# A helical minibinder against a TetR family regulator

The starting design was a 65-residue minibinder that laid its first two helices against a TetR family transcription regulator from Lactobacillaceae.

Target sequence: MPRRRNTQRRMEIVNTAFRLFAEQGYANVQMKDIAIACDISKSLLQHYFPKKIVLLSTMLNELTLSAFIYSNEQLTMLSSYQRTMIQMSFVLRMLDENPTMEHFIQDIFESPELTTEMVLVTLDWLEAIGVEGEAAMIRYALNFALSGGMAVFFKRKILRASVGMIAENIDQAFYLLLGENTEKIDQIYLSTAKYNTDYYYQQFITYLHKHATLDLSTEIKI

Starting sequence: SRELRKLFFKVYQEIYNKKRDPNSKFSPEDIKSFYEEIIEIKKASWGLTDEETEEKLRKLLEKLK

On binder helix 1, Phe9 sat among the target's Thr64, Leu65, Phe68, Asp124, Trp125 and Ala128, while Arg2 and Arg5 paired with target Asp124. On helix 2, Trp46 lay against a second target patch that included Met11, Val14 and Glu62.

All structures and outcomes here are computed predictions, untested by experiment. Each candidate was built from and compared with the best design so far, called the template.

## The nonpolar patches

The first candidate combined Phe9→Asp, Lys19→Ser, Lys42→Leu and Leu48→Met. As a result, predicted affinity fell sharply. No reliable pose emerged. Burying a charge beside target Asp124 was plausibly costly, but so was giving up the salt bridge from Lys42 to target Glu62.

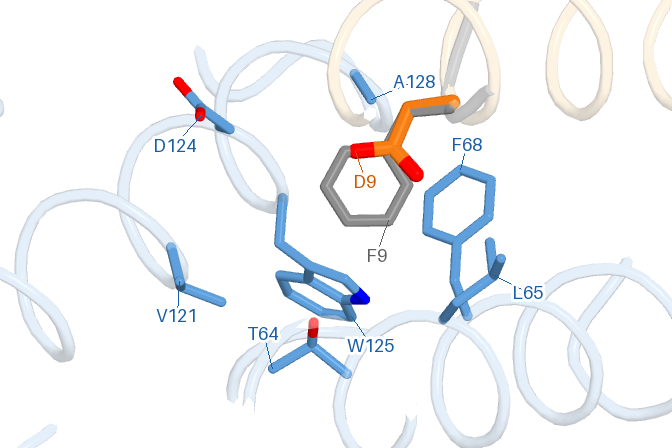
Phe9→Asp laid onto the template's pose near target Leu65, Phe68 and Asp124, with the old side chain gray, the new orange and the target's residues blue. In every panel, a dashed line is a polar contact in that particular model; the discussion ignores those that don't recur across predictions.

In the Trp46→Ser, Thr49→Trp variant, predicted recognition of the target was poorer. Serine only grazed the patch that tryptophan had covered. Loop position 49 made no lasting contact in either form, so the missing ring was the likelier cause.

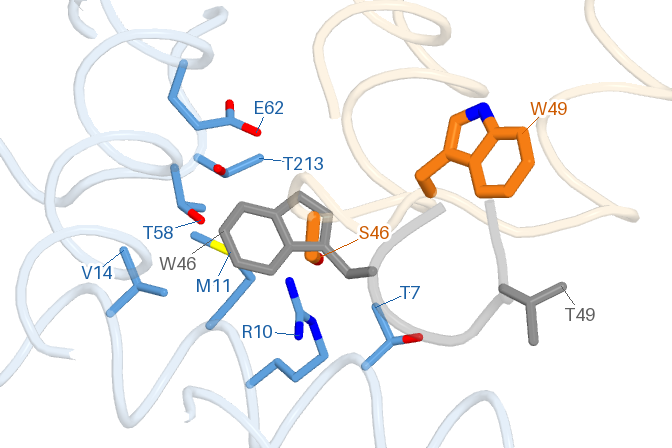
Trp46→Ser and Thr49→Trp, with target Arg10, Met11 and Glu62.

With Phe9→Met and Lys19→Gln, modelled recognition was greatly improved over the template. Methionine kept the same target neighbors except Thr64, perhaps fitting them better through its flexibility. Farther along helix 1, Lys19 had brushed target Glu73, whereas Gln19 rested on target Thr76, whose backbone now bonded to binder Arg20. Both replacements were carried forward, their separate effects unresolved.

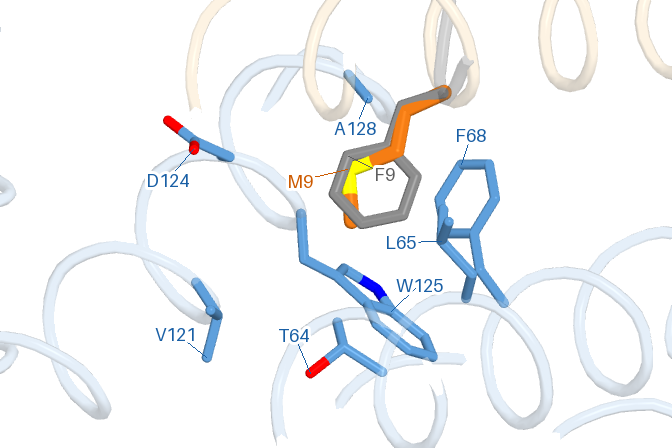
Phe9→Met, with target Leu65, Phe68 and Trp125.

## The polar borders

As a result of Arg20→Gln and Tyr35→Arg, predicted affinity increased, and this candidate became the template. Gln20 preserved the bond to target Thr76. On helix 2, Arg35 lay against target Glu73 as tyrosine had, and added a possibly helpful hydrogen bond to the backbone of target Asn72.

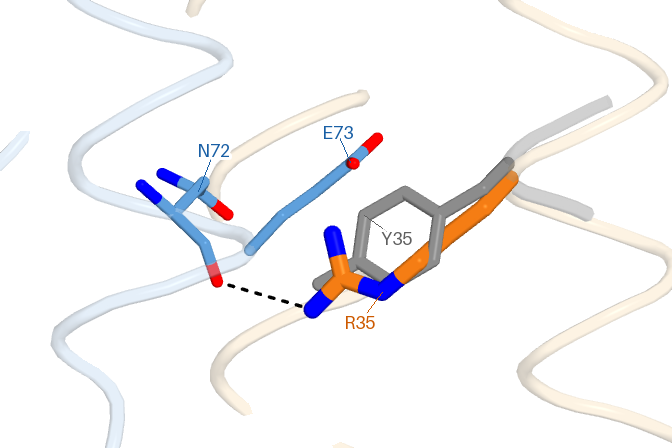
Tyr35→Arg, with target Asn72 and Glu73.

In the candidate carrying Arg2→Met, Arg5→Leu, Gln13→Val and Leu48→Trp, computed recognition was poorer. Both arginine salt bridges to target Asp124 vanished, as did the bond from Gln13 to target Arg83, and Trp48 scarcely reached target Arg3. New nonpolar contacts apparently failed to repay these losses.

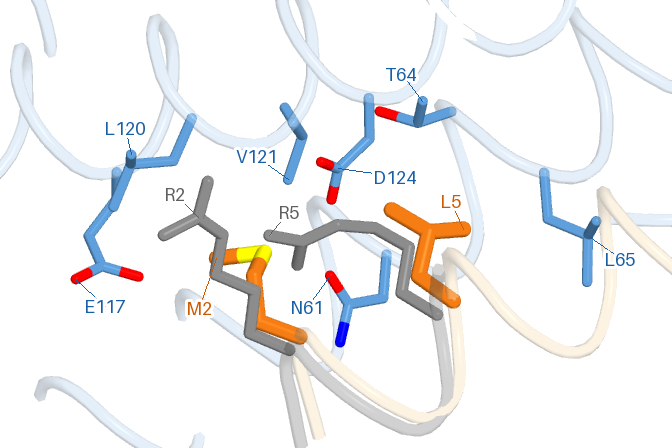
Arg5→Leu and Arg2→Met, with target Asn61, Val121 and Asp124.

## The end of helix 2 and the middle of helix 1

With Gln20→Lys and Trp46→Tyr, predicted recognition was far poorer than in the template. Tyrosine gained a hydrogen bond to target Glu62 but lost the target's Val14, Thr58 and Thr213, while Lys20 still bonded to target Thr76. Binder Gln13 and Tyr16 also lost contacts, so the cost could have arisen on either helix.

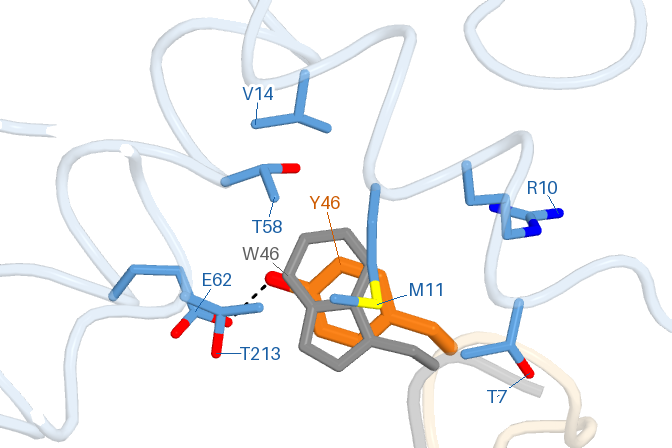
Trp46→Tyr, with target Val14, Thr58, Glu62 and Thr213.

After Met9→Phe, Tyr12→Gly, Arg35→Phe and Trp46→Tyr, predicted affinity held, and the template stayed. Phe9 touched the same residues as methionine, Gly12 gave up packing against target Phe68 and Ile69, and Phe35 lay on target Asn72 and Glu73. This time Tyr46 bonded to both target Glu62 and Thr213. Gains and losses may have cancelled.

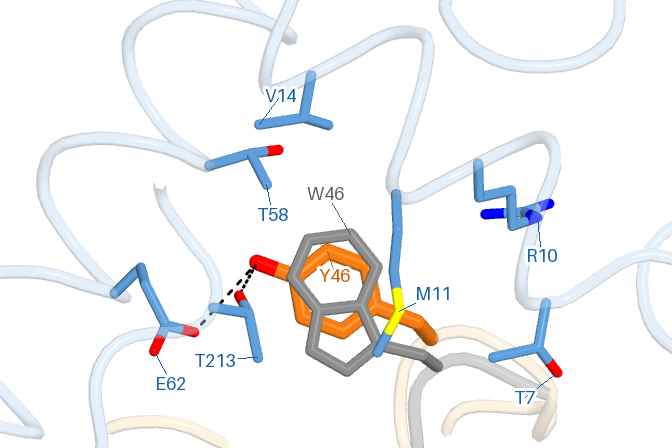
Trp46→Tyr, with target Met11, Glu62 and Thr213.

In the Tyr12→Ala variant, modelled recognition was better, and this lone replacement was kept. Alanine left target Ile69 but still touched Phe68, and its backbone bonded to target Asn72. Binder Lys6 also gained a salt bridge to target Glu127, suggesting that a smaller side chain let helix 1 settle more favorably.

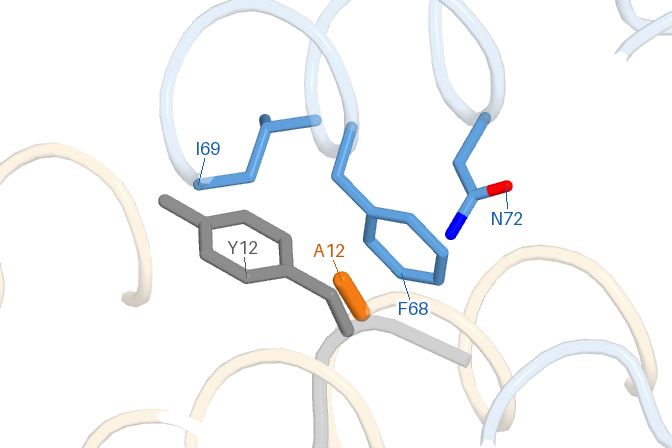
Tyr12→Ala, with target Phe68, Ile69 and Asn72.

With Met9→Gln and Gly47→Leu, predicted recognition fell far below the template's. The binder could not be placed with confidence. Glutamine resembles methionine in size, but its polar amide probably suited the nonpolar patch poorly. Leucine may also have crowded the end of helix 2, where the Gly47 backbone had bonded to target Thr7.

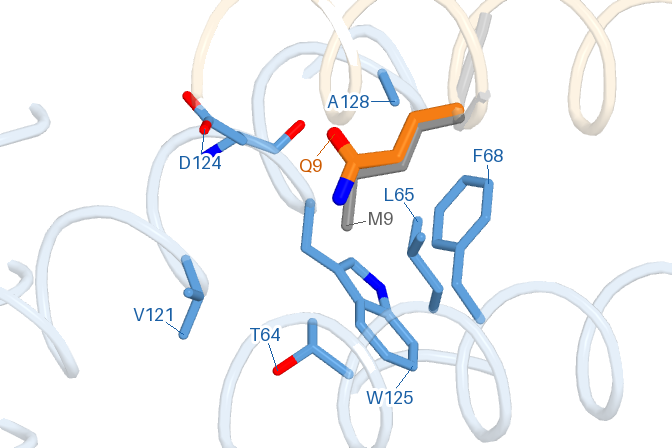
Met9→Gln laid onto the template's pose, with target Leu65, Phe68 and Trp125.

As a result of Met9→Phe and Gln20→Lys, computed affinity decreased. Both positions kept their partners, so their contacts did not explain the decline. Binder Arg5, however, lost its packing against target Asn61 and Leu65.

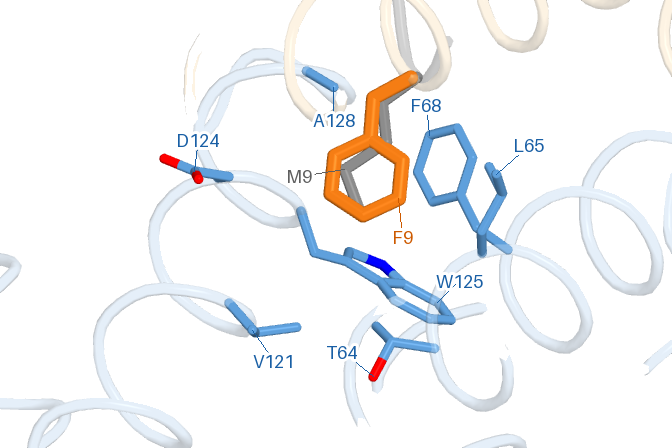
Met9→Phe, with target Leu65, Phe68 and Trp125.

## The surface around target Glu73 and Thr76

In the candidate combining Gln20→Arg, Arg35→Phe, Ile39→Arg and Trp46→Tyr, predicted recognition was better. Arg39 kept isoleucine's contact with target His211 while adding a salt bridge to target Glu73 and a hydrogen bond to target Tyr207. Arg20 bonded to the target backbone at Leu78 as well as Thr76, Phe35 traded a bond to target Asn72 for packing, and Tyr46 added a bond to target Glu62. All four entered the template, and none could be credited alone.

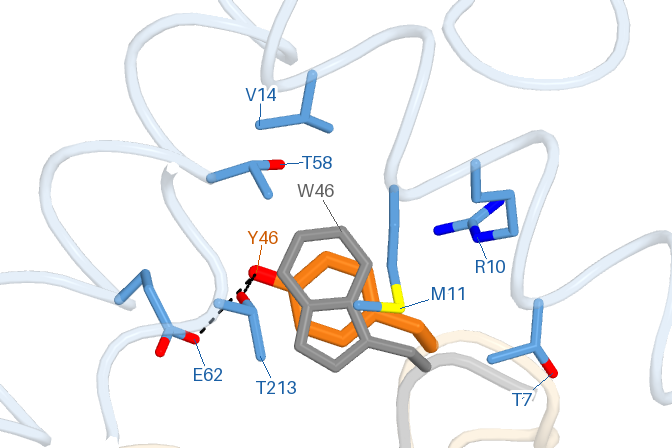
Trp46→Tyr, with target Thr58, Glu62 and Thr213.

With Lys6→Thr, Tyr16→Arg, Arg20→Glu and Phe35→Leu, modelled recognition was much poorer than in the template. Arg16 made new backbone bonds but brought a positive charge close to target Arg83. Glu20 lost the bonds to the target loop, Thr6 the salt bridge to target Glu127, and Leu35 the contact with target Asn72. Repulsion and lost contacts may both have contributed.

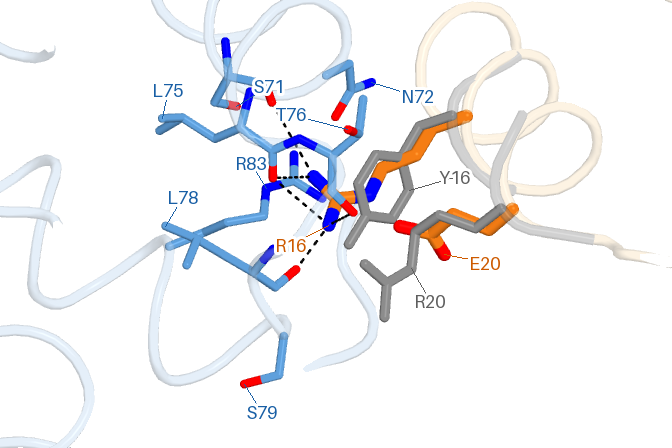
Tyr16→Arg and Arg20→Glu, with target Thr76, Leu78 and Arg83.

## Along the face of helix 1

Following Arg5→His and Ala12→Arg, predicted affinity dropped steeply. There was no dependable pose to inspect. Histidine, shorter and mostly neutral, probably could not keep the salt bridge to target Asp124, and arginine put bulk and charge where alanine had met target Phe68.

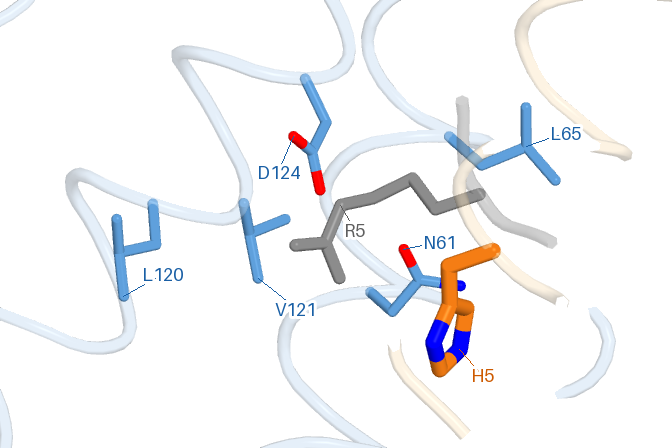
Arg5→His laid onto the template's pose, with target Asn61 and Asp124.

In the Tyr16→His, Arg20→Lys variant, computed recognition was intact, and the template was retained. His16 exchanged bonds to the backbone of target Leu78 and Ser80 for bonds to target Asn72 and Arg83. These perhaps compensated for Lys20, which only skimmed the loop that arginine had held.

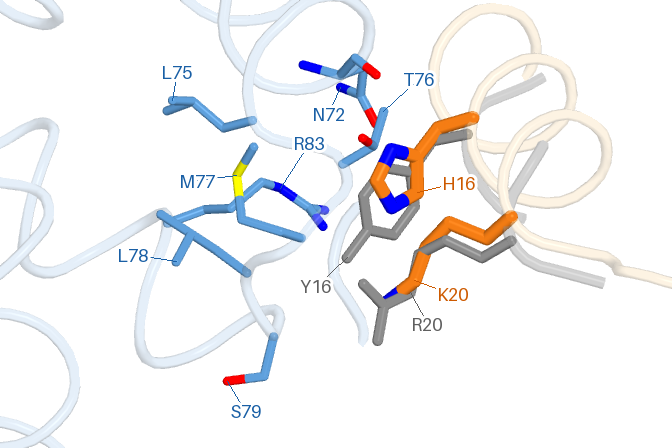
Tyr16→His and Arg20→Lys, with target Asn72, Thr76 and Arg83.

With Arg5→Val and Phe35→Tyr, predicted recognition roughly equalled the template's, and neither was adopted. Valine lost the salt bridge but still touched target Asn61, Leu65 and Asp124, while Tyr35 added a bond to the backbone of target Asn72. The charge at position 5 thus appeared dispensable in this setting.

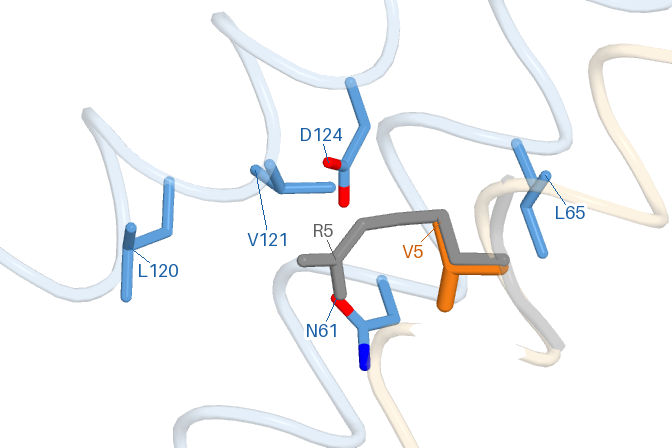
Arg5→Val, with target Asn61, Leu65 and Asp124.

After Gln13→Ser, predicted affinity held, leaving the template unchanged. Glutamine had packed against target Phe68, Ala128 and Ile129 and bonded to target Ser80 and Arg83, whereas serine made only glancing contact. Those interactions apparently brought little net benefit.

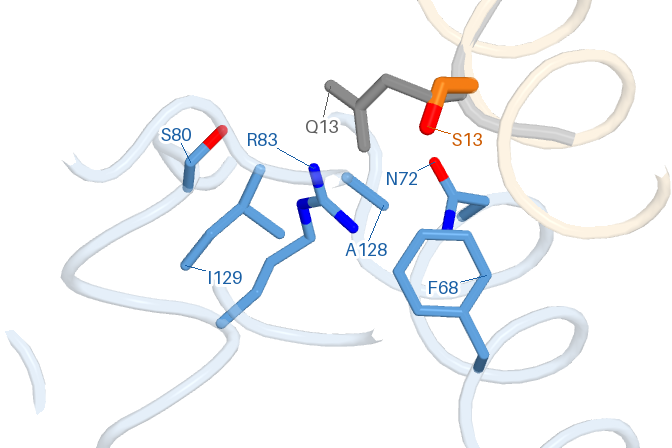
Gln13→Ser, with target Phe68, Ser80 and Arg83.

## The whole interface

The best design was the template formed by Gln20→Arg, Arg35→Phe, Ile39→Arg and Trp46→Tyr. Its interface was confidently modelled, and it was predicted to bind far better than the start, from which it differed by Phe9→Met, Tyr12→Ala, Lys19→Gln, Tyr35→Phe, Ile39→Arg and Trp46→Tyr.

Final sequence: SRELRKLFMKVAQEIYNKQRDPNSKFSPEDIKSFFEEIREIKKASYGLTDEETEEKLRKLLEKLK

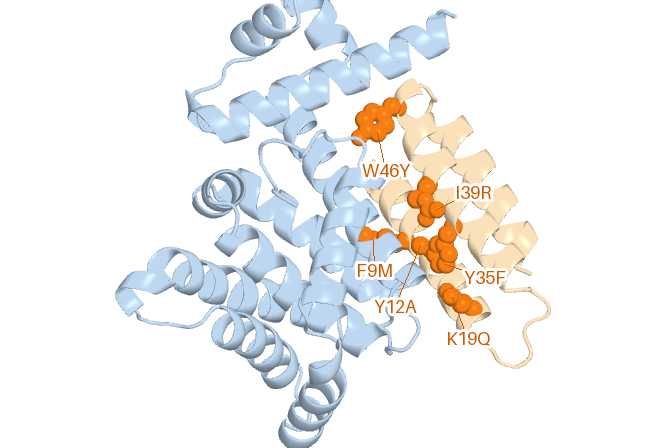
The final complex, with the target pale blue, the binder pale orange and side chains that differ from the start as orange spheres.

On binder helix 1, the predictions favored a nonpolar side chain, preferably methionine, at position 9 against target Leu65, Phe68 and Trp125, with a small alanine at 12. Positive residues at 2, 5 and 6 complemented target Asp124 and Glu127, while Tyr16, Gln19 and Arg20 engaged the target loop around Thr76. Position 13 tolerated serine.

On helix 2, they favored an aromatic ring at 46, Lys42 and Arg39 opposite target Glu62 and Glu73, and phenylalanine or tyrosine at 35 alongside Arg39. Designs fared worse with a polar residue at 9, arginine at 12 or 16, glutamate at 20, serine at 46, leucine at 47, or neither arginine beside target Asp124. Each of these came with other replacements, so the case for avoiding it remains an inference.